Interviewer: The target is the thiol-disulfide oxidoreductase DCC from Verrucomicrobiota.

Target sequence: MRQDNRGVIYFDGVCGLCNRFVRFVLRRDRRHVFRYAPLQGASFHNLVEESGIPPRSDSLVVVWYTGEGREQIFVRGQAVLVILRQLPSYRWLAALLGILPLPWLDRLYDRVAAGRYRFFGKSEICRKPTEEEERYFLD

Starting binder: SLEYEMLEVAARIVRKIRAKHGRPPMSTEEYMNLFYQAGYTPEELVAFYGEKAKKDPALRADYAELKRLYEKIRQ

Backbone model:
Amino acid sequence: MRQDNRGVIYFDGVCGLCNRFVRFVLRRDRRHVFRYAPLQGASFHNLVEESGIPPRSDSLVVVWYTGEGREQIFVRGQAVLVILRQLPSYRWLAALLGILPLPWLDRLYDRVAAGRYRFFGKSEICRKPTEEEERYFLD
Amino acid sequence: SLEYEMLEVAARIVRKIRAKHGRPPMSTEEYMNLFYQAGYTPEELVAFYGEKAKKDPALRADYAELKRLYEKIRQ
Repeated sequence: MRQDNRGVIYFDGVCGLCNRFVRFVLRRDRRHVFRYAPLQGASFHNLVEESGIPPRSDSLVVVWYTGEGREQIFVRGQAVLVILRQLPSYRWLAALLGILPLPWLDRLYDRVAAGRYRFFGKSEICRKPTEEEERYFLD
Repeated sequence: SLEYEMLEVAARIVRKIRAKHGRPPMSTEEYMNLFYQAGYTPEELVAFYGEKAKKDPALRADYAELKRLYEKIRQ
């Protein structure tokens, strides 16, 4: 019997790369285990208030809810791994990246993140979901 | 180590905050993994939980211990 696992992906809503990544994940998440919220939105603000953990408002954050009622928070490279593990066509990539020591994985993440606005653009306004996407977005 | 002790106290503060809001508890190991994952510093923890303790008297004893351990680390 499969556990009912769910996740919430908190992403930089003004970042072109982050918006493209979220759309990529949404299209590949056939079981729709993920929901999406911008770091700039009320859902993330509530997470920070209720979690008791200092915010990282400039990085990818994933909250993973297991069927046992546990809640796990992942950031940076590990957040990417958690997401990829849930995409059937990309489990092989998650396995390959998971071989890397955590500092190397986070170094890779940080290199991509450092260039995100320069190469993929920044918006003054968070991207709005389409009507078809809207039911998976929390804000 | 003093850092480990400090993180145990911080995890206790987190569990109190999460319990207040009805969220599932976070183990000390989970908190420590997140701390290193996110790259927090002891200074950030003292500042953040100091603000929380100002708003919530129930956190003040644990915050005092957190701050005490932080001052030892600095020596």

Designer: All structures and binding effects here are computed predictions, not experimental findings.

Interviewer: The binder's loop residue Arg23 forms salt bridges with the target's Glu50 and Glu71 and a hydrogen bond to Tyr65. How would you characterise R23L?

Designer: Predicted binding is greatly impaired. Leucine only rests against Glu50, so this acidic patch probably needs a positive partner.

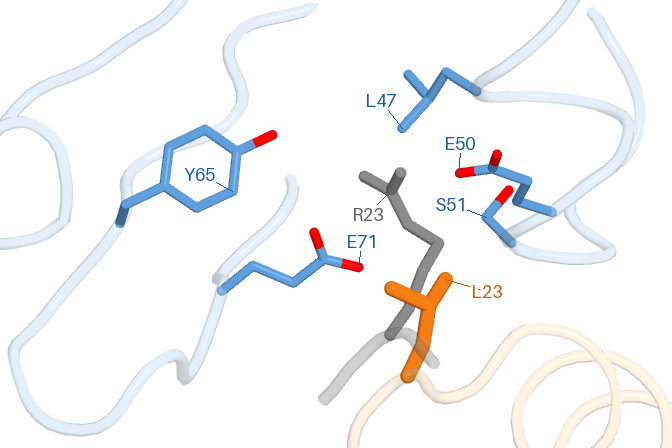
R23L near Glu50, Tyr65 and Glu71, with the old side chain gray, the new one orange and target residues blue. In every panel, a dashed line is a polar contact in that particular model; the text goes by what most predictions agree on, which may be fewer bonds.

Interviewer: How would R23H with A38Q alter engagement? Ala38, in helix 2, hydrogen-bonds through its backbone to the target's Arg56.

Designer: Modelled engagement weakens sharply. His23 hydrogen-bonds to both glutamates, and Gln38 lies against the target's Arg56 and Val75. The lost salt bridges may be responsible, though the changes aren't separated.

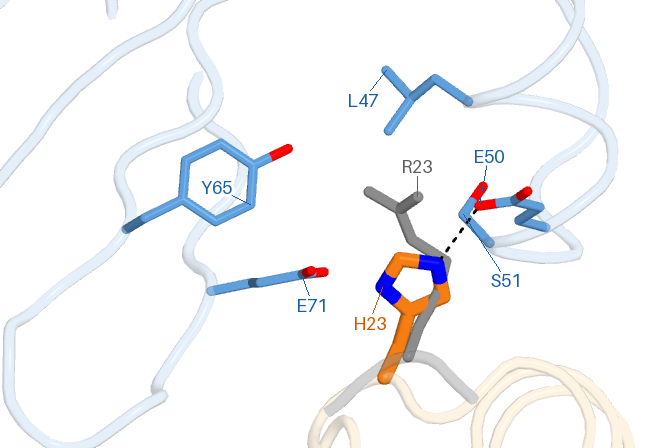
R23H near the target's Glu50 and Glu71.

Interviewer: His21, in helix 1, touches the target's Glu50. Would H21R tighten or loosen the grip?

Designer: Loosen it, the predictions say. Arg21 touches Glu50 without forming a salt bridge, while the binder's Arg23 loses packing there, perhaps through crowding.

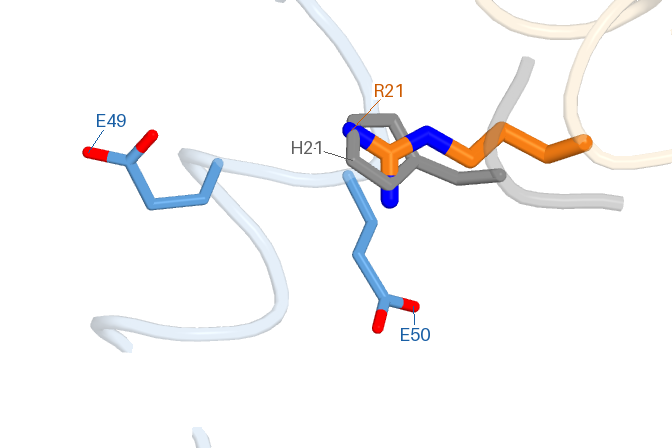
H21R near the target's Glu49 and Glu50.

Interviewer: Loop residue Pro24 touches the target's Glu71, and Phe48 in helix 3 covers its Gly52 through Pro55. How do P24R and F48W affect affinity?

Designer: Predicted affinity falls. Arg24 bonds to Glu71's backbone, but the binder's Glu30 loses its salt bridge to the target's Arg70. Trp48 reaches Val48 but leaves Gly52 and Ile53. Either change could be responsible.

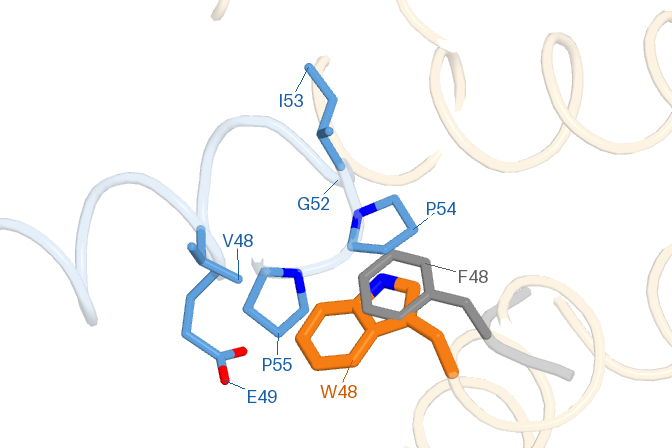
F48W near the target's Val48 and Gly52 through Pro55.

Interviewer: Arg18 in helix 1 pairs with the target's Glu71 and touches Ser51; loop residue Gly39 bonds through its backbone to Arg56. Do R18A and G39K improve on the start?

Designer: Yes, predicted binding improves, and both carry forward. Ala18 hardly reaches the target, while Lys39 forms a salt bridge with Asp110 despite the like-charged Arg76 nearby. That bridge may help, but neither change is isolated.

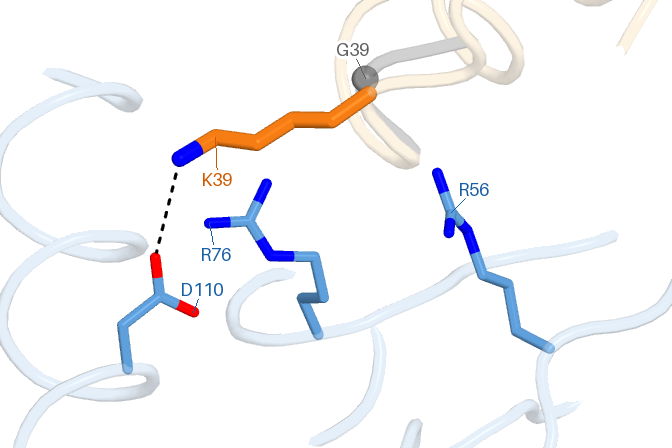
G39K near the target's Arg56, Arg76 and Asp110.

Interviewer: Ala38 offers just its backbone bond to the target's Arg56. What is the outcome of A38E?

Designer: Improved binding in the model, making this the best design so far. Glu38 keeps that bond, nestles against Arg56 and Val75, hydrogen-bonds to Ser59 and pairs with Arg76. An acid plausibly suits this polar, arginine-flanked site.

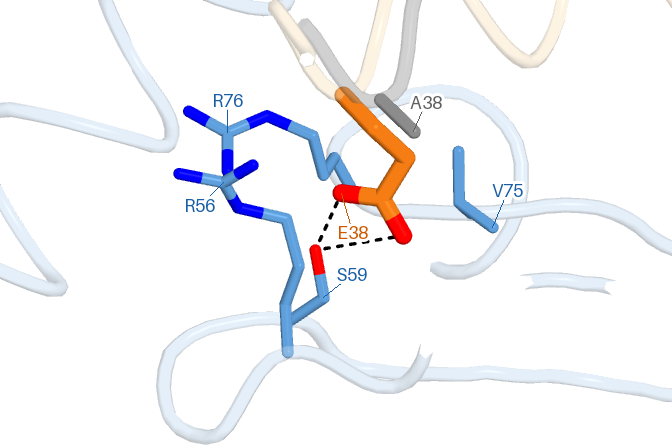
A38E near the target's Arg56, Ser59, Val75 and Arg76.

Interviewer: With Pro24 against the target's Glu71, what does P24Y do to engagement?

Designer: It weakens predicted engagement. Tyrosine touches Gly69 and Arg70 instead. Proline's rigidity may help shape this binder loop, which would also fit the P24R result.

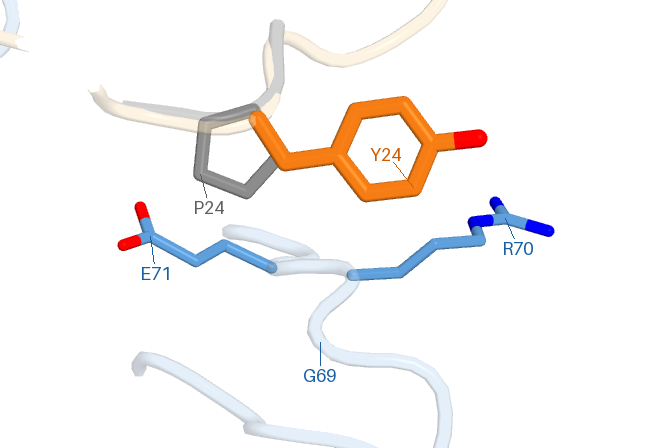
P24Y near the target's Gly69, Arg70 and Glu71.

Interviewer: Loop residue Tyr40 contacts the target's Pro54 and Arg56 and hydrogen-bonds to Pro54's backbone. Is the grip tighter or looser with Y40I?

Designer: Looser, as modelled. Isoleucine touches both residues but has no hydroxyl for that bond, the likely cost.

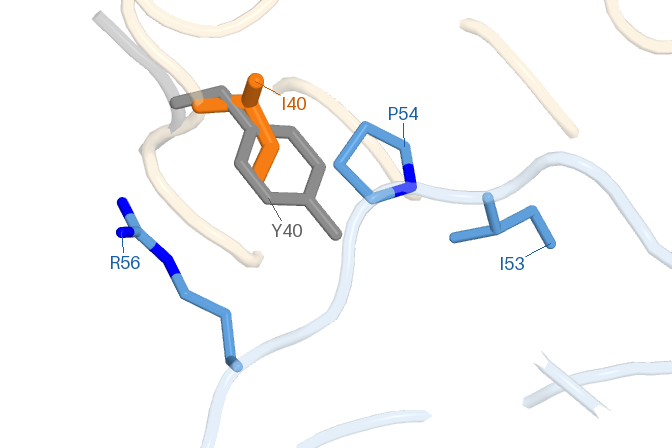
Y40I near the target's Pro54 and Arg56.

Interviewer: Glu38 bonds to the target's Ser59 and Arg76. Where does E38F take affinity?

Designer: Far lower, by prediction. Phenylalanine adds contact with Val61 but gives up both polar links, and extra hydrophobic surface apparently cannot replace them.

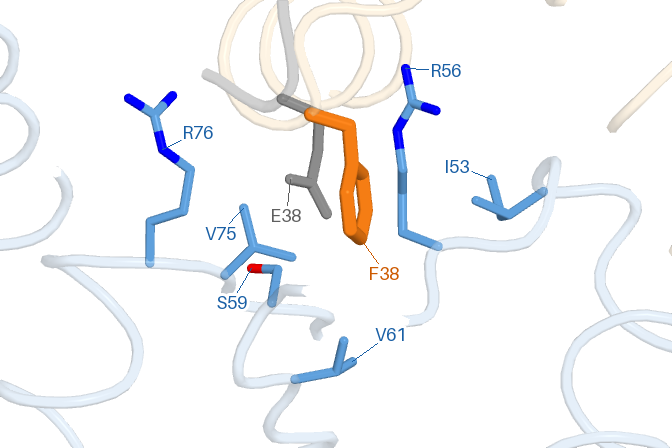
E38F near the target's Ser59, Val61 and Arg76.

Interviewer: Suppose E38F comes with Y40M, replacing the tyrosine bonded to the target's Pro54. Does that beat the best design so far?

Designer: No, computed binding declines steeply. Phe38 again lacks glutamate's polar links, and Met40 merely touches Pro54. Both losses probably matter, given the single changes.

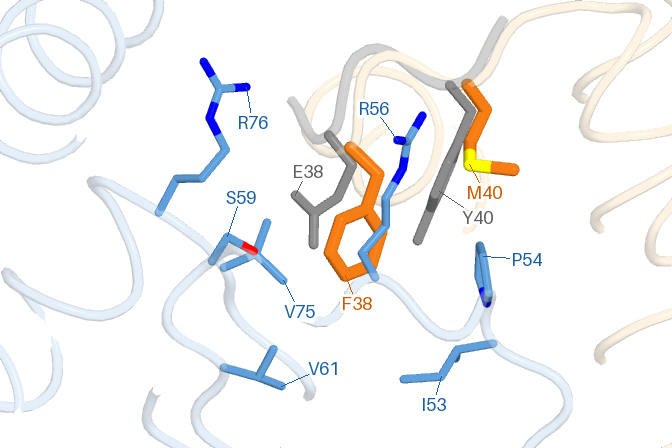
E38F and Y40M near the target's Pro54, Arg56 and Ser59.

Interviewer: In helix 3, Leu45 grazes the target's Pro54, while Phe48 now covers its Val48 and Gly52 through Pro55. How would you describe L45I with F48E?

Designer: Severely impaired binding is predicted. Ile45 has no lasting contact, and Glu48 keeps only Pro54. A charged side chain probably suits this nonpolar patch poorly.

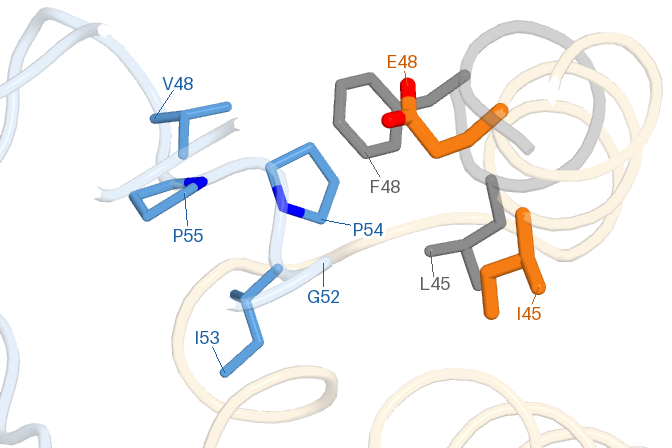
F48E and L45I near the target's Gly52 through Pro55.

Interviewer: What happens to engagement with H21R and F48T, replacing the histidine on the target's Glu50 and that same ring?

Designer: It is expected to weaken greatly. Arg21 bonds to the backbone of the target's Glu49, but Thr48 reaches only Pro54. Threonine seems too small, though H21R is also unfavorable alone.

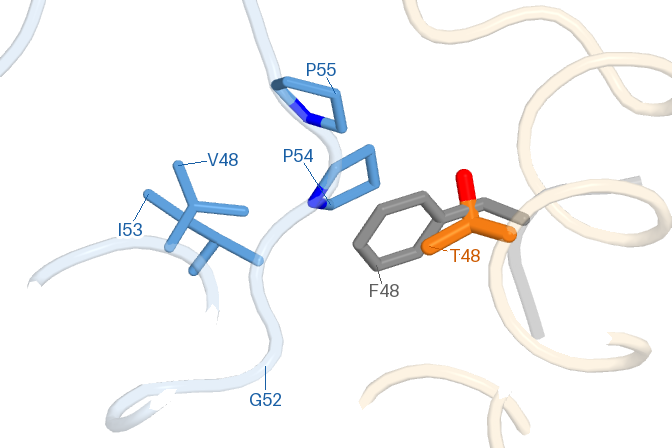
F48T near the target's Gly52 through Pro55.

Interviewer: E38K replaces the partner of the target's Ser59 and Arg76, and F48Y adds a hydroxyl to the ring on its nonpolar patch. Tighter or looser?

Designer: Much looser, in the model. Lys38 pairs with Asp58 but loses Ser59 and Arg76, and Tyr48 loses the target's Val48 and Gly52. A positive charge between arginines may hurt, though either change could contribute.

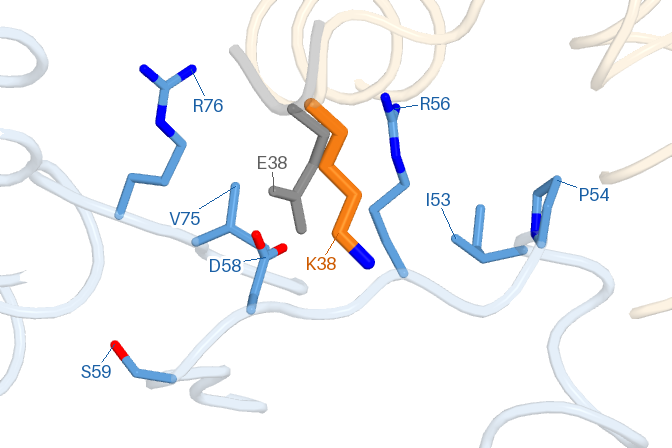
E38K near the target's Asp58, Ser59 and Arg76.

Interviewer: Lys39 pairs with the target's Asp110, and Glu44 in helix 3 with its Arg56. How does affinity respond to K39Q with E44L?

Designer: Predicted affinity drops sharply. Gln39 only brushes Arg56 and Arg76, and Leu44 rests on Pro54. Losing both salt bridges probably explains it, in unknown proportions.

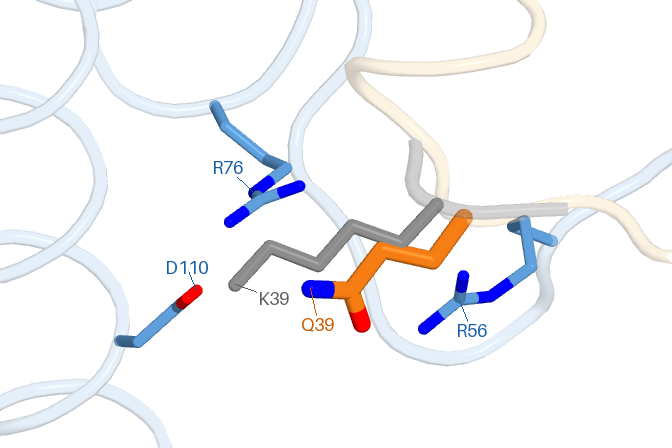
K39Q near the target's Arg56, Arg76 and Asp110.

Interviewer: Gln37 in helix 2 touches the target's Val75 and Leu102 and bonds to Arg76 and Gln78. Lys52 in helix 3 pairs with its Glu49. Is binding better with Q37S and K52R?

Designer: Yes, by prediction, and this becomes the best design so far. Ser37 keeps its backbone bond to Arg76 and gains a hydrogen bond to Asp106. Arg52 keeps the salt bridge, packs against Glu49 and bonds to its backbone. Either set of contacts could explain the gain.

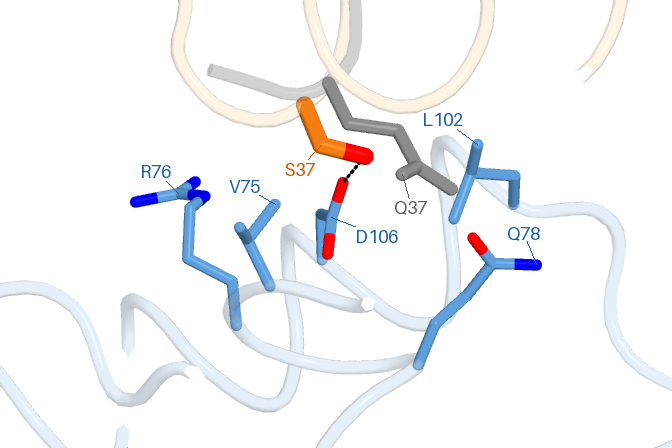
Q37S near the target's Arg76, Gln78 and Asp106.

Interviewer: Loop residue Met26 lies against the target's Gln72 and Ile73. What is your assessment of M26F?

Designer: Impaired binding, as computed. Phenylalanine keeps both contacts and adds Glu71, so the contacts don't explain the decline.

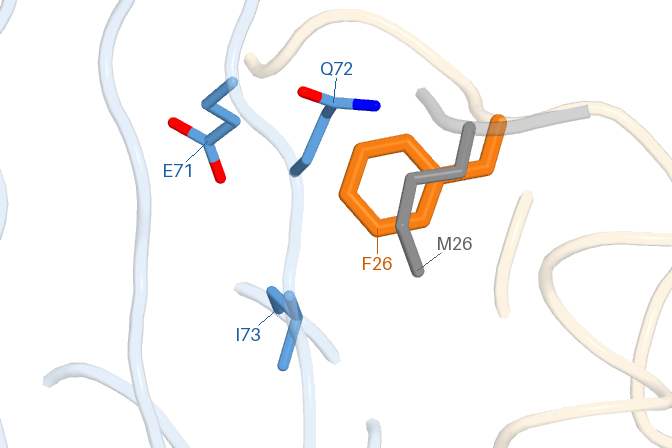
M26F near the target's Glu71, Gln72 and Ile73.

Interviewer: Ile17 in helix 1 touches the target's Gly52. Glu38 still bonds to its Ser59, though no longer to Arg76. How do I17R and E38Q affect engagement?

Designer: Modelled engagement is about unchanged, so neither is kept. Arg17 touches Glu50 and Ser51 and bonds to Glu49's backbone. Gln38 preserves glutamate's contacts, suggesting that the Ser59 bond may matter more than charge here.

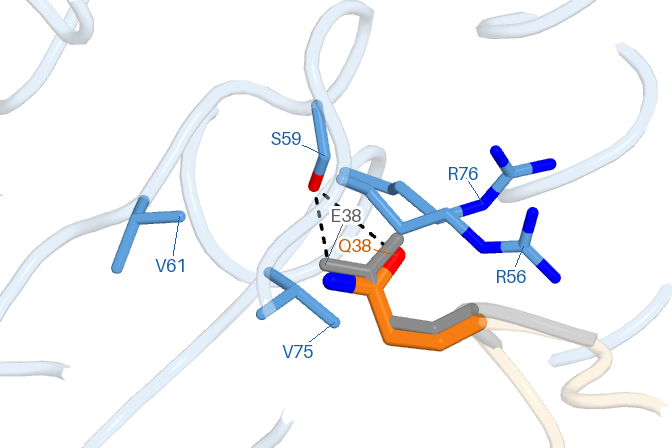
E38Q near the target's Arg56, Ser59 and Val75.

Interviewer: With Ile17 on the target's Gly52 and Arg52 bonded to its Glu49, would I17T and R52F tighten or loosen the grip?

Designer: Neither, the predictions suggest, and they aren't kept. Thr17 touches Ser51 and Gly52, while Phe52 lies against Glu49 and Gly52. New packing may offset the lost polar bonds.

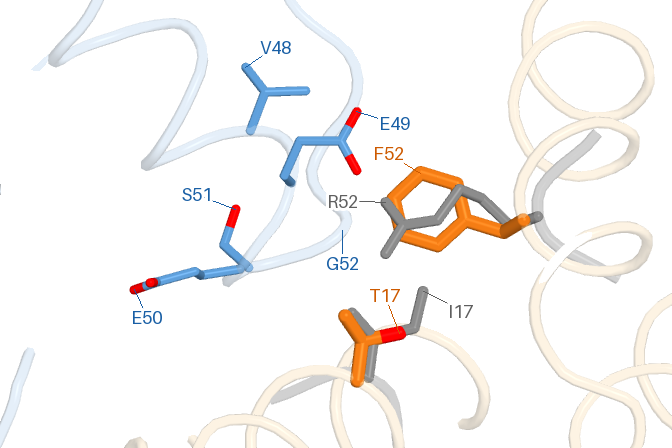
I17T and R52F near the target's Glu49, Ser51 and Gly52.

Interviewer: Which design is best overall?

Designer: The one carrying R18A, Q37S, A38E, G39K and K52R. It is predicted to bind far better than the start, with a confidently modelled interface.

Final binder: SLEYEMLEVAARIVRKIAAKHGRPPMSTEEYMNLFYSEKYTPEELVAFYGERAKKDPALRADYAELKRLYEKIRQ

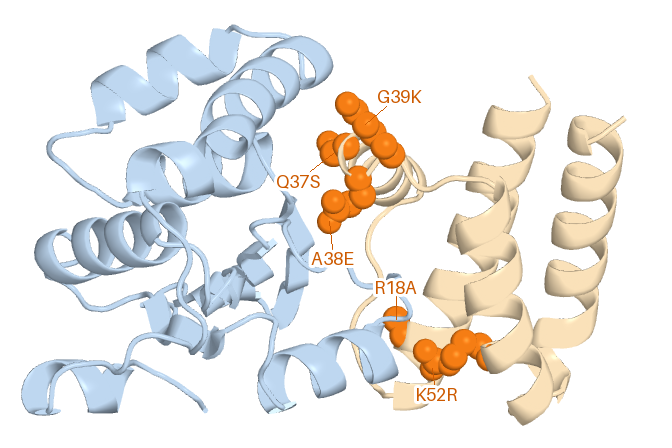
The final complex, with the target pale blue, the binder pale orange and changed side chains as orange spheres.

Interviewer: What does this target want from a binder?

Designer: The predictions favor Arg23 between the target's Glu50 and Glu71, and Tyr40 bonded to its Pro54 backbone. At binder position 38, they favor glutamate, or perhaps glutamine, reaching the target's Ser59. Phe48 appears to suit the target's Gly52 through Pro55, and Lys39 and Glu44 its Asp110 and Arg56, though those replacements all come with other changes. Ser37 and Arg52 are favored as a pair, while binder positions 17 and 52 seem tolerant.

They disfavor removing the charge at binder position 23, putting phenylalanine or lysine at 38, losing the hydroxyl at 40, shrinking or charging 48, and placing larger residues at 21, 24 or 26.